# Shaping a minibinder against 2-iminobutanoate/2-iminopropanoate deaminase

A proline in a loop near the N-terminus is the landmark of this site on 2-iminobutanoate/2-iminopropanoate deaminase. Around it lie a second loop and a helical surface rich in acidic side chains. We begin with a 93-residue minibinder. All structures and effects on binding described here are computed predictions, not laboratory measurements.

Target sequence: MSGKRSISIPGFEHRAPIPGAARVGNLLFSSAISGIDPETGQPADSASRQVELAFAHLQSLVDAAGTSLAHIGKMAIYVRDNAIRDAINEAWLEHFPDPDDRPARHIQLAELPGPLHLQIEVIALIPEGE

Starting binder: SVSKEEWRAFRQLSDAVGRELQRLASKKYPELNVAVFLTEKNELFIKWLFQGKQYKHPEKIPLVGKSGEEVMREAKEALERIFEAVKEILEAQ

Here is the predicted structure of the unmutated complex.
């Protein structure tokens, strides 16, 4: 019986010694998802572009982990300042358009590394049979 | 830069391509996991995982000026080259 909780996800490597995500039972816990260009390792030049890329990467992560946006229960978003909230809400409504079918969300101010304007973390259910 | 509508279309295409490549990859090699990424320059590129190792496919697929069918065809051609790389890995074992 496998007891290994770390999930290797293609394209989600971190400089710190942490996995792209972890699985405990049927729950997936992501590490930080950022608006970093995955080819260059550099954050996008603007805060709004970082938001767009971070949500696109979130989609890539959940698909590669065998789940989906529809199974996200909680999203935590850490931001450098509140000016980015409008961009986040725009991407949020694009990815979760049904007001009756959205994850719980909490946005908090944080000191972020370098030029990062946001980091996303999610907790999602991995459906049985995937 | 592209318009918001174009970005949305590129993102949706990227998602569709990624799901199709993942489906084809796992069908041929169950241990192969493939993910597609959209870059700041509106290009797709493919990263893959096989037997615990991370790989990056060297070619990028520009999206501007291409139809969804052209992009999907190019992505499948890239996946065939990834299949060749996987075959080489297996033969070296």
């Amino acid at each position: 019986m496998s007891g290994k909780r770390s999930i290797s996800i293609p394209g989600f490597e971190h400089r710190a010694p942490i996995p792209g995500a972890a699985r405990v039972g049927n729950l997936l816990f992501s590490s930080a998802i950022s608006g970093i260009d995955p080819e260059t390792g550099q954050p996008a030049d603007s805060a709004s572009r970082q938001v767009e890329l971070a949500f696109a990467h979130l989609q890539s992560l959940v698909d590669a982990a065998g789940t989906s946006l529809a199974h996200i229960g909680k999203m935590a978003i850490y931001v450098r300042d509140n000016a980015i909230r409008d961009a986040i809400n725009e991407a949020w409504l694009e990815h979760f358009p049904d007001p009756d079918d959205r994850p719980a969300r909490h946005i908090q101010l944080a000191e972020l590394p370098g030029p990062l304007h946001l980091q996303i973390e999610v907790i999602a259910l991995i459906p049985e049979g995937e | 830069s592209v318009s918001k509508e174009e970005w949305r279309a590129f993102r949706q295409l990227s998602d569709a391509v990624g799901r199709e490549l993942q489906r084809l990859a796992s069908k041929k090699y169950p241990e192969l996991n493939v993910a597609v990424f959209l870059t700041e320059k509106n290009e797709l590129f493919i990263k893959w995982l096989f037997q615990g190792k991370q790989y990056k496919h060297p070619e990028k697929i520009p999206l501007v000026g291409k139809s969804g069918e052209e992009v999907m065809r190019e992505a499948k051609e890239a996946l065939e080259r990834i299949f060749e790389a996987v075959k080489e890995i297996l033969e070296a074992q």

The binder's strands cover the target's Pro10 and reach to Pro38 and Glu39, while its first helix lies along target helices bearing Glu52, Gln59, Glu90 and His95. Each variant is built on, and compared with, the best design so far, called the template. Substituted residues always belong to the binder, and the partners they touch belong to the target.

## 1. K4M+L49H+K60A

Binder Lys4 and Lys60 form salt bridges with the target's Glu90 and Glu39, respectively, and Leu49 rests on Ser8 and Pro10. Checked in silico, K4M+L49H+K60A looks like a large downgrade. No reliable pose emerges. Losing charge pairs while making a hydrophobic contact more polar could explain this, but the effects cannot be separated.

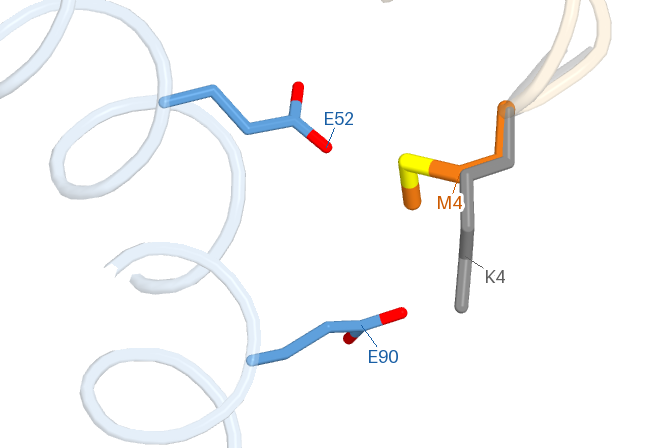
K4M overlaid on the template's pose near Glu52 and Glu90, with the old side chain gray, the new one orange and target residues blue. Only one of the repeated predictions is pictured each time, with dashes for its possible hydrogen bonds; only those that persist from model to model count as bonds in the text.

## 2. R19K+E43D+F45Y+K56L

Binder Arg19 pairs with the target's Asp63, Glu43 sits near the like-charged Glu39, and Phe45 lies against Pro38 and Glu39. Lys56 has no lasting partner. The variant is annotated as strongly affinity-lowering in the prediction. Although most of these changes are conservative, the binder cannot be placed with confidence, leaving no contacts to explain the loss.

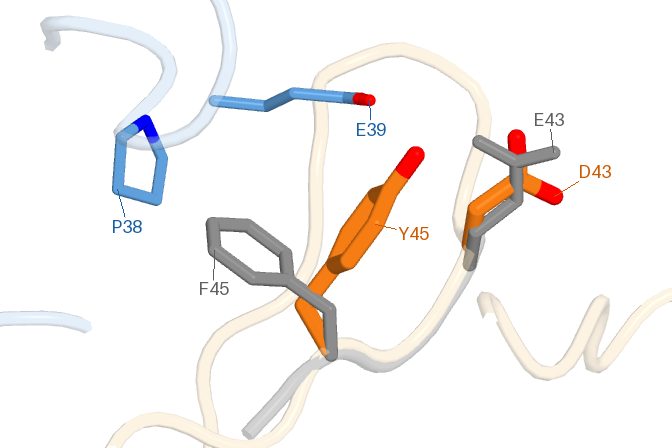
F45Y and E43D overlaid on the template's pose beside target Pro38 and Glu39.

## 3. N42T+F45I+K56Q

Binder Asn42 grazes the target's Arg49, Phe45 covers Pro38 and Glu39, and Lys56 is essentially free. If N42T+F45I+K56Q is introduced, binding is predicted to improve greatly, and this becomes the template. Ile45 stays against Glu39, Gln56 brushes Pro38, and Thr42 holds no steady contact. A smaller, β-branched residue may suit the strand at position 45, but the contacts offer no clear account of so large a gain.

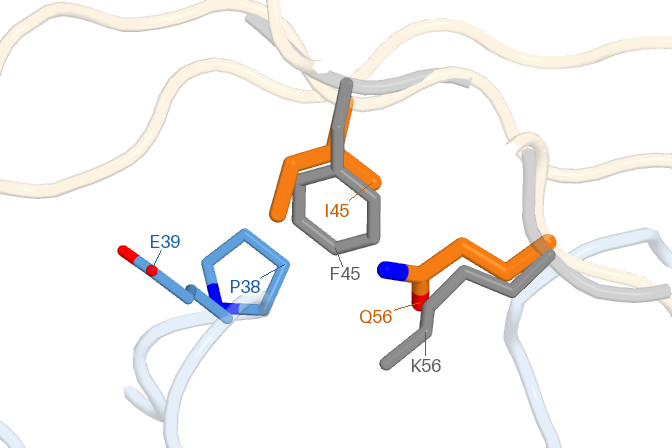
F45I and K56Q beside target Pro38 and Glu39.

## 4. D15Y

Asp15, on the binder's first helix, leans on the target's Gln59. The D15Y variant shows poorer predicted binding and is set aside. The tyrosine reaches Ala56, Gln59 and His95, hydrogen-bonding to the histidine. Elsewhere, binder Lys4 loses its packing on Glu90 and binder Thr39 leaves Pro38. Accommodating the ring may shift this template unfavorably, despite the richer local contacts.

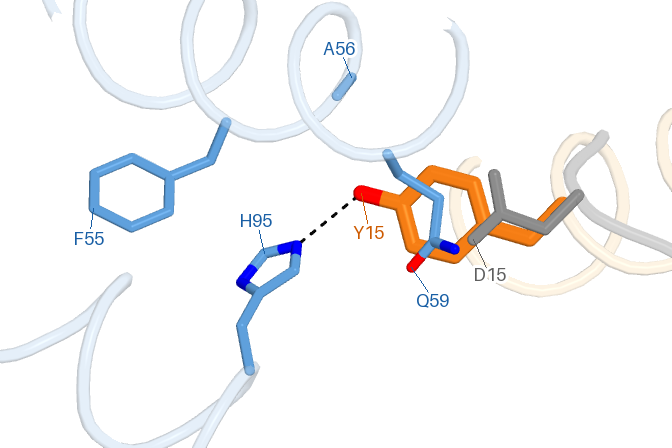
D15Y among target Phe55, Ala56, Gln59 and His95.

## 5. R8Y+E40D+E43R+L49I

Binder Arg8 pairs with the target's Glu94, and Leu49 covers Ser8 and Pro10. Glu40 lies against Asp37, Ala44, Arg49 and Leu53, and Glu43 is near Glu39, so both glutamates have acidic neighbors. In silico, the combination looks like a downgrade. Asp40 gains a salt bridge to Arg49, Arg43 gains one to Glu39, and Ile49 adds contact with Ile9. However, Tyr8 gives up the charge pair with Glu94, and binder Lys47 loses its hydrogen bond to the Pro38 backbone. These losses may outweigh the gains.

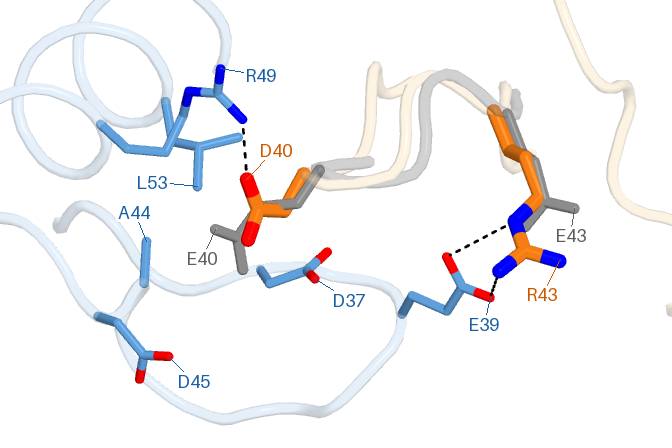
E40D and E43R near target Asp37, Glu39 and Arg49.

## 6. R11V+V34E+K47R

Binder Arg11 lies on the target's Ala56 and hydrogen-bonds to His95. Val34 only skims Pro10, while Lys47 touches Gly11 and bonds to the Pro38 backbone. The prediction marks this variant as sharply affinity-lowering, with no trustworthy pose. Valine cannot match arginine's reach or hydrogen bonding, and a carboxylate may sit badly on the strand near Pro10, though neither idea is tested alone.

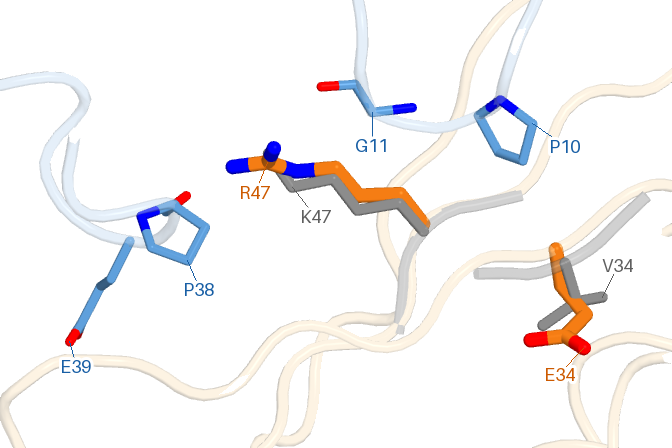
K47R and V34E overlaid on the template's pose near target Pro10, Gly11 and Pro38.

## 7. L49S

Binder Leu49 packs against the target's Ser8 and Pro10. With L49S introduced, binding is expected to weaken greatly. Serine still touches Pro10 and adds a hydrogen bond to the Ser8 backbone, but binder Asn33 loses its bond to Ala64 and Arg11 no longer packs on His95. A small hydroxyl probably cannot replace leucine's nonpolar cover over this loop.

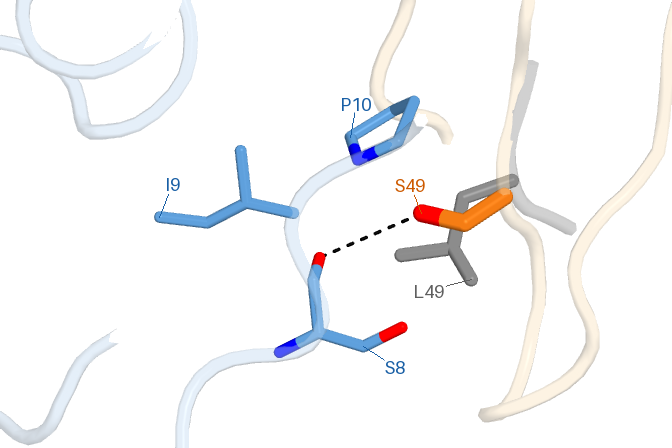
L49S against target Ser8, Ile9 and Pro10.

## 8. R11M+E43Y+K47L

Binder Arg11 and Lys47 hydrogen-bond to the target's His95 and Pro38 backbone, respectively, and Glu43 lies near Glu39. This variant shows much poorer predicted binding. Met11 keeps the packing on Ala56 and His95 but lacks the bond to the histidine. Leu47 moves onto Pro10, and Tyr43 hardly reaches Glu39. Binder Asn33 and Gln54 also lose bonds to the backbone of Ala64 and Ile9, suggesting a broadly loosened polar network.

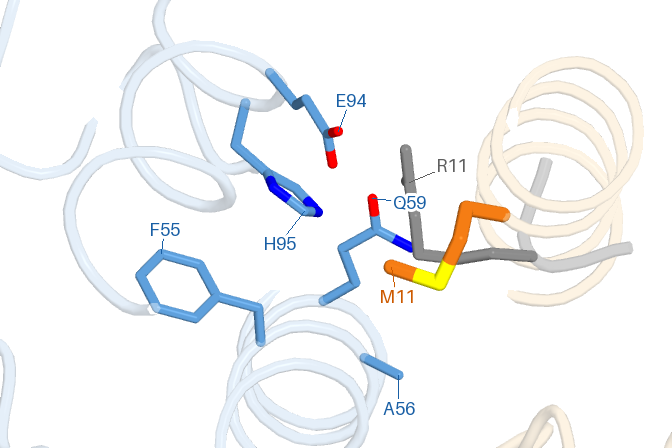
R11M near target Ala56, Gln59, Glu94 and His95.

## 9. Q56K

Binder Gln56 makes only glancing contact with the target's Pro38. Checked in silico, the return to lysine looks like a wash, so glutamine stays. Lys56 merely brushes Glu39. This suggests that the gain in variant 3 comes from N42T, F45I or the pair.

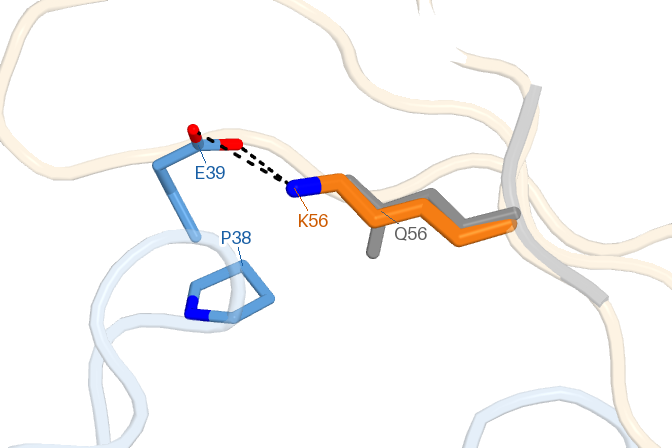
Q56K near target Pro38 and Glu39.

## 10. E40W+W48V+K60Y

Binder Glu40 nestles among the target's Asp37, Ala44, Arg49 and Leu53, Trp48 scarcely touches Pro10, and Lys60 pairs with Glu39. The variant is annotated as severely lowering predicted affinity. No dependable complex results. Crowding at position 40, the lost salt bridge, or a fold weakened by removing Trp48 could each contribute.

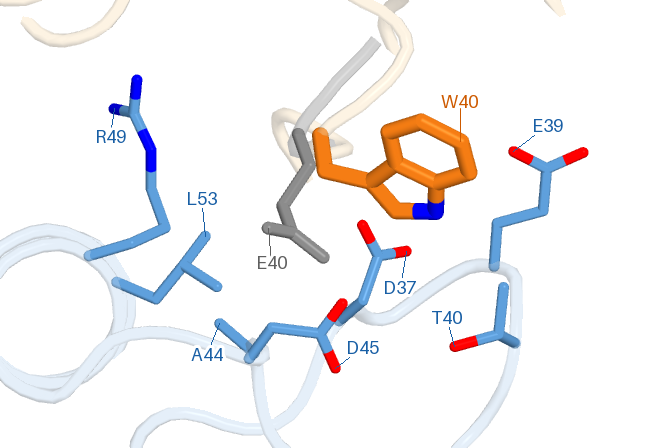
E40W overlaid on the template's pose near target Asp37, Ala44, Arg49 and Leu53.

## 11. N33M+A35W+E40R+Q54L

Binder Asn33, Ala35 and Gln54 all press on the target's Pro10. Asn33 also bonds to the backbone of Ala64, and Gln54 to that of Ile9 and Gly11, while Glu40 sits by Asp37. If these substitutions are made together, binding is predicted to weaken drastically. The pose becomes uncertain. Removing the amides and forcing tryptophan into an alanine's space plausibly disrupts the fit around Pro10.

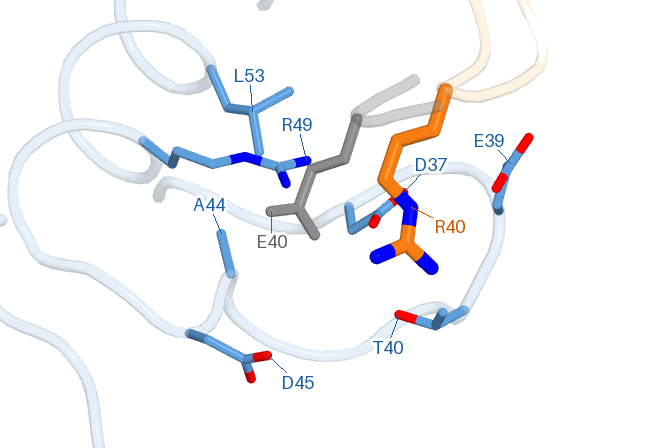
E40R near target Asp37, Asp45 and Arg49.

## 12. E40R

Here binder Glu40, whose carboxylate lies close to the target's Asp37, is changed alone. The E40R variant shows better predicted binding and becomes the template. Arg40 pairs with Asp45, hydrogen-bonds to Ser46 and packs along Arg49 despite their shared charge. Binder Trp7 and Arg11 also pick up polar contacts with Glu52. Relieving repulsion in an acidic loop is a likely reason, and the failure of variant 11 probably lies with its other substitutions.

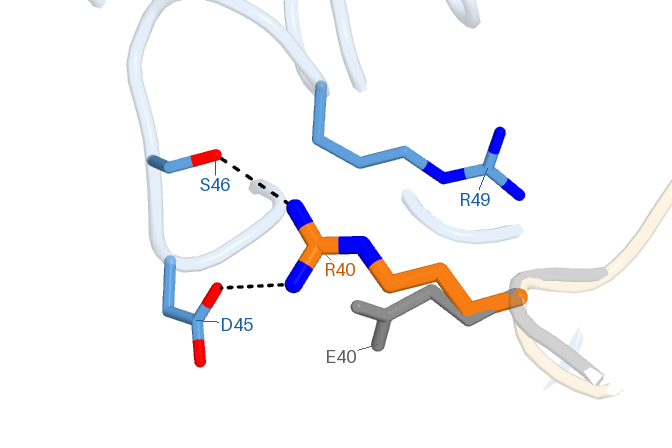
E40R near target Asp45, Ser46 and Arg49, with the old binder laid onto the new pose.

## 13. K4Y+W7N+R8K+K47N

On the binder's helix, Lys4 pairs with the target's Glu90, Trp7 packs against and bonds to Glu52, and Arg8 rests on Glu94. Lys47 spans Pro10, Gly11 and the Pro38 backbone. In silico, this set looks like a downgrade. Tyr4 and Lys8 still touch their glutamates, but Asn7 barely reaches Glu52 and Asn47 keeps only Gly11. The short asparagines may leave too much surface uncovered.

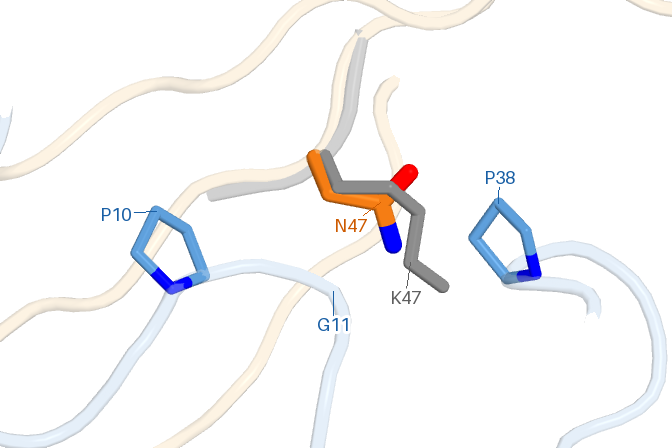
K47N near target Pro10, Gly11 and Pro38.

## 14. D15Y+K47M+W48Y+R81E

Binder Asp15 touches the target's Gln59, and Lys47 reaches across Pro10 and Gly11 to the Pro38 backbone. Trp48 grazes Pro10, and Arg81 has no stable target contact. The variant is predicted to be affinity-enhancing and is carried forward. Met47 packs on Pro10, Gly11 and Pro38, a sensible role for a long, flexible, nonpolar chain. Tyr15 again meets Ala56, Gln59 and His95, while Tyr48 and Glu81 add no contacts. Since D15Y alone was unfavorable on an earlier template, either context matters or its companions compensate for it.

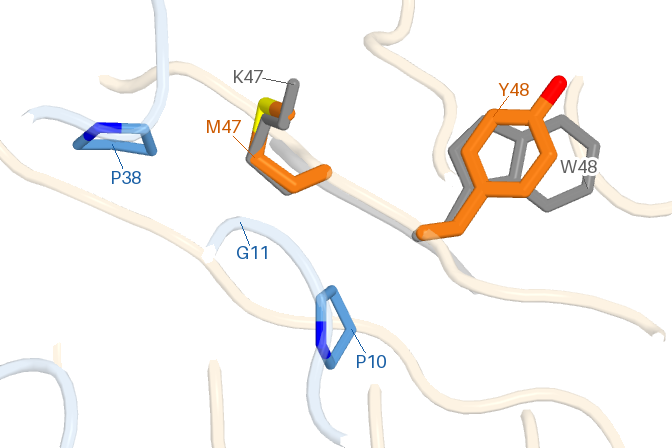
K47M and W48Y near target Pro10, Gly11 and Pro38.

## 15. W7R+R40K+M47V

Binder Trp7 bonds to the target's Glu52, Arg40 lies along Arg49, and Met47 bridges Pro10, Gly11 and Pro38. If W7R+R40K+M47V is introduced, binding is expected to stay about the same, and the template stands. Arg7 pairs with Glu52 but approaches the like-charged Arg49. Lys40 keeps its packing, and Val47 holds Pro10 and Gly11 while releasing Pro38. Small gains and losses may cancel.

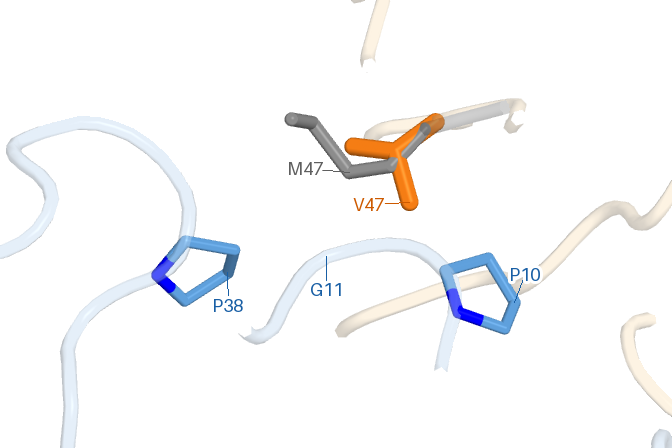
M47V near target Pro10, Gly11 and Pro38.

## 16. W7R+Q12K+G65K

Binder Trp7 and Gln12 hydrogen-bond to the target's Glu52 and Glu94, respectively, and Gly65 has no regular partner. The variant shows essentially unchanged predicted binding and is not kept. Arg7 again pairs with Glu52 near Arg49, but neither lysine finds a lasting contact. Extra positive charge alone seems to bring no benefit.

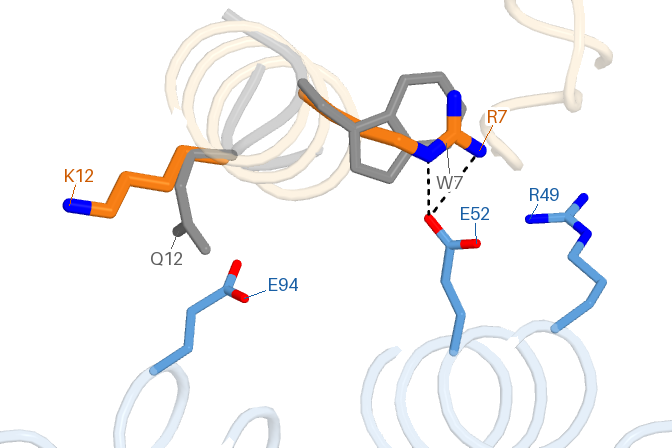
W7R and Q12K near target Arg49, Glu52 and Glu94.

## 17. K4P

Binder Lys4 forms a salt bridge with the target's Glu90. Checked in silico, K4P looks like a wash, so lysine remains. Proline makes no steady contact, and binder Arg8 also loses its pairing with Glu90. These peripheral salt bridges appear dispensable, and proline is often tolerated at the start of a helix.

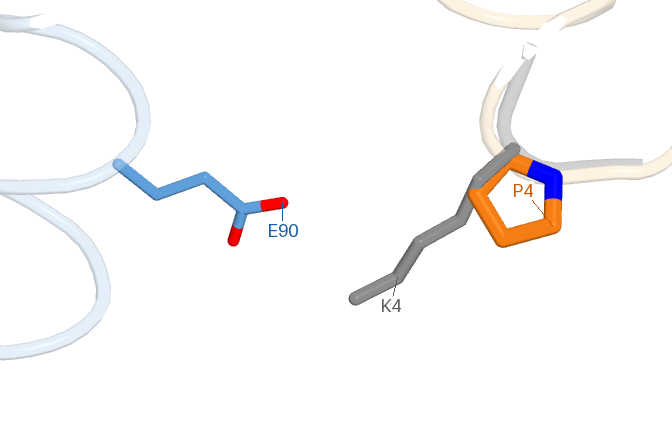
K4P near target Glu90.

## What this target wants

The best design is variant 14, which carries D15Y+E40R+N42T+F45I+K47M+W48Y+K56Q+R81E relative to the start. It is predicted to bind far better than the starting binder, with a confidently modelled interface.

Final binder: SVSKEEWRAFRQLSYAVGRELQRLASKKYPELNVAVFLTRKTELIIMYLFQGKQYQHPEKIPLVGKSGEEVMREAKEALEEIFEAVKEILEAQ

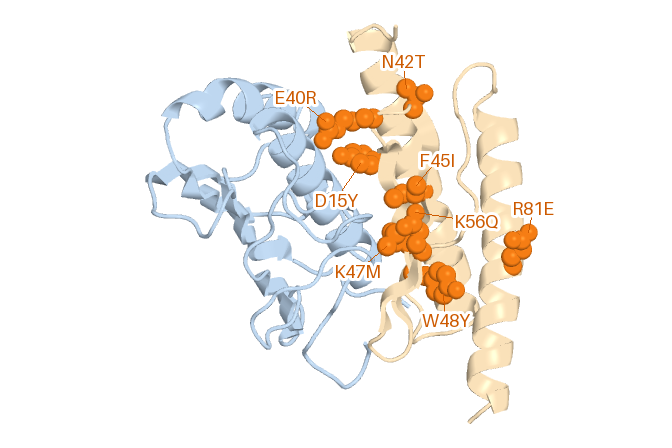
The final complex, with the target pale blue, the binder pale orange and side chains that differ from the start as orange spheres.

The predictions favor close, mostly nonpolar cover over the target's Pro10 loop. Binder Leu49 has the clearest support, with Ala35 and methionine or perhaps valine at 47 beside it. The amides of Asn33 and Gln54 bond to that loop's backbone. Nearby, binder Phe37 and Ile45 pack on the target's Pro38, and Lys60 pairs with Glu39.

At binder position 40, the predictions prefer arginine to glutamate, and lysine appears acceptable. On the helix, they favor keeping Arg11, which ends up paired with the target's Glu52 and Glu94, and a long hydrogen-bond donor at position 7. Tyr15 fits against His95, though its own benefit is unproven. Binder positions 4 and 56 are forgiving.

The models argue against a small polar residue at binder position 49 and, less firmly, against bulk at 35 or stripping the polar groups from 11, 33 and 54. They also give no reason to chase new salt bridges or hydrogen bonds at the expense of the existing fit.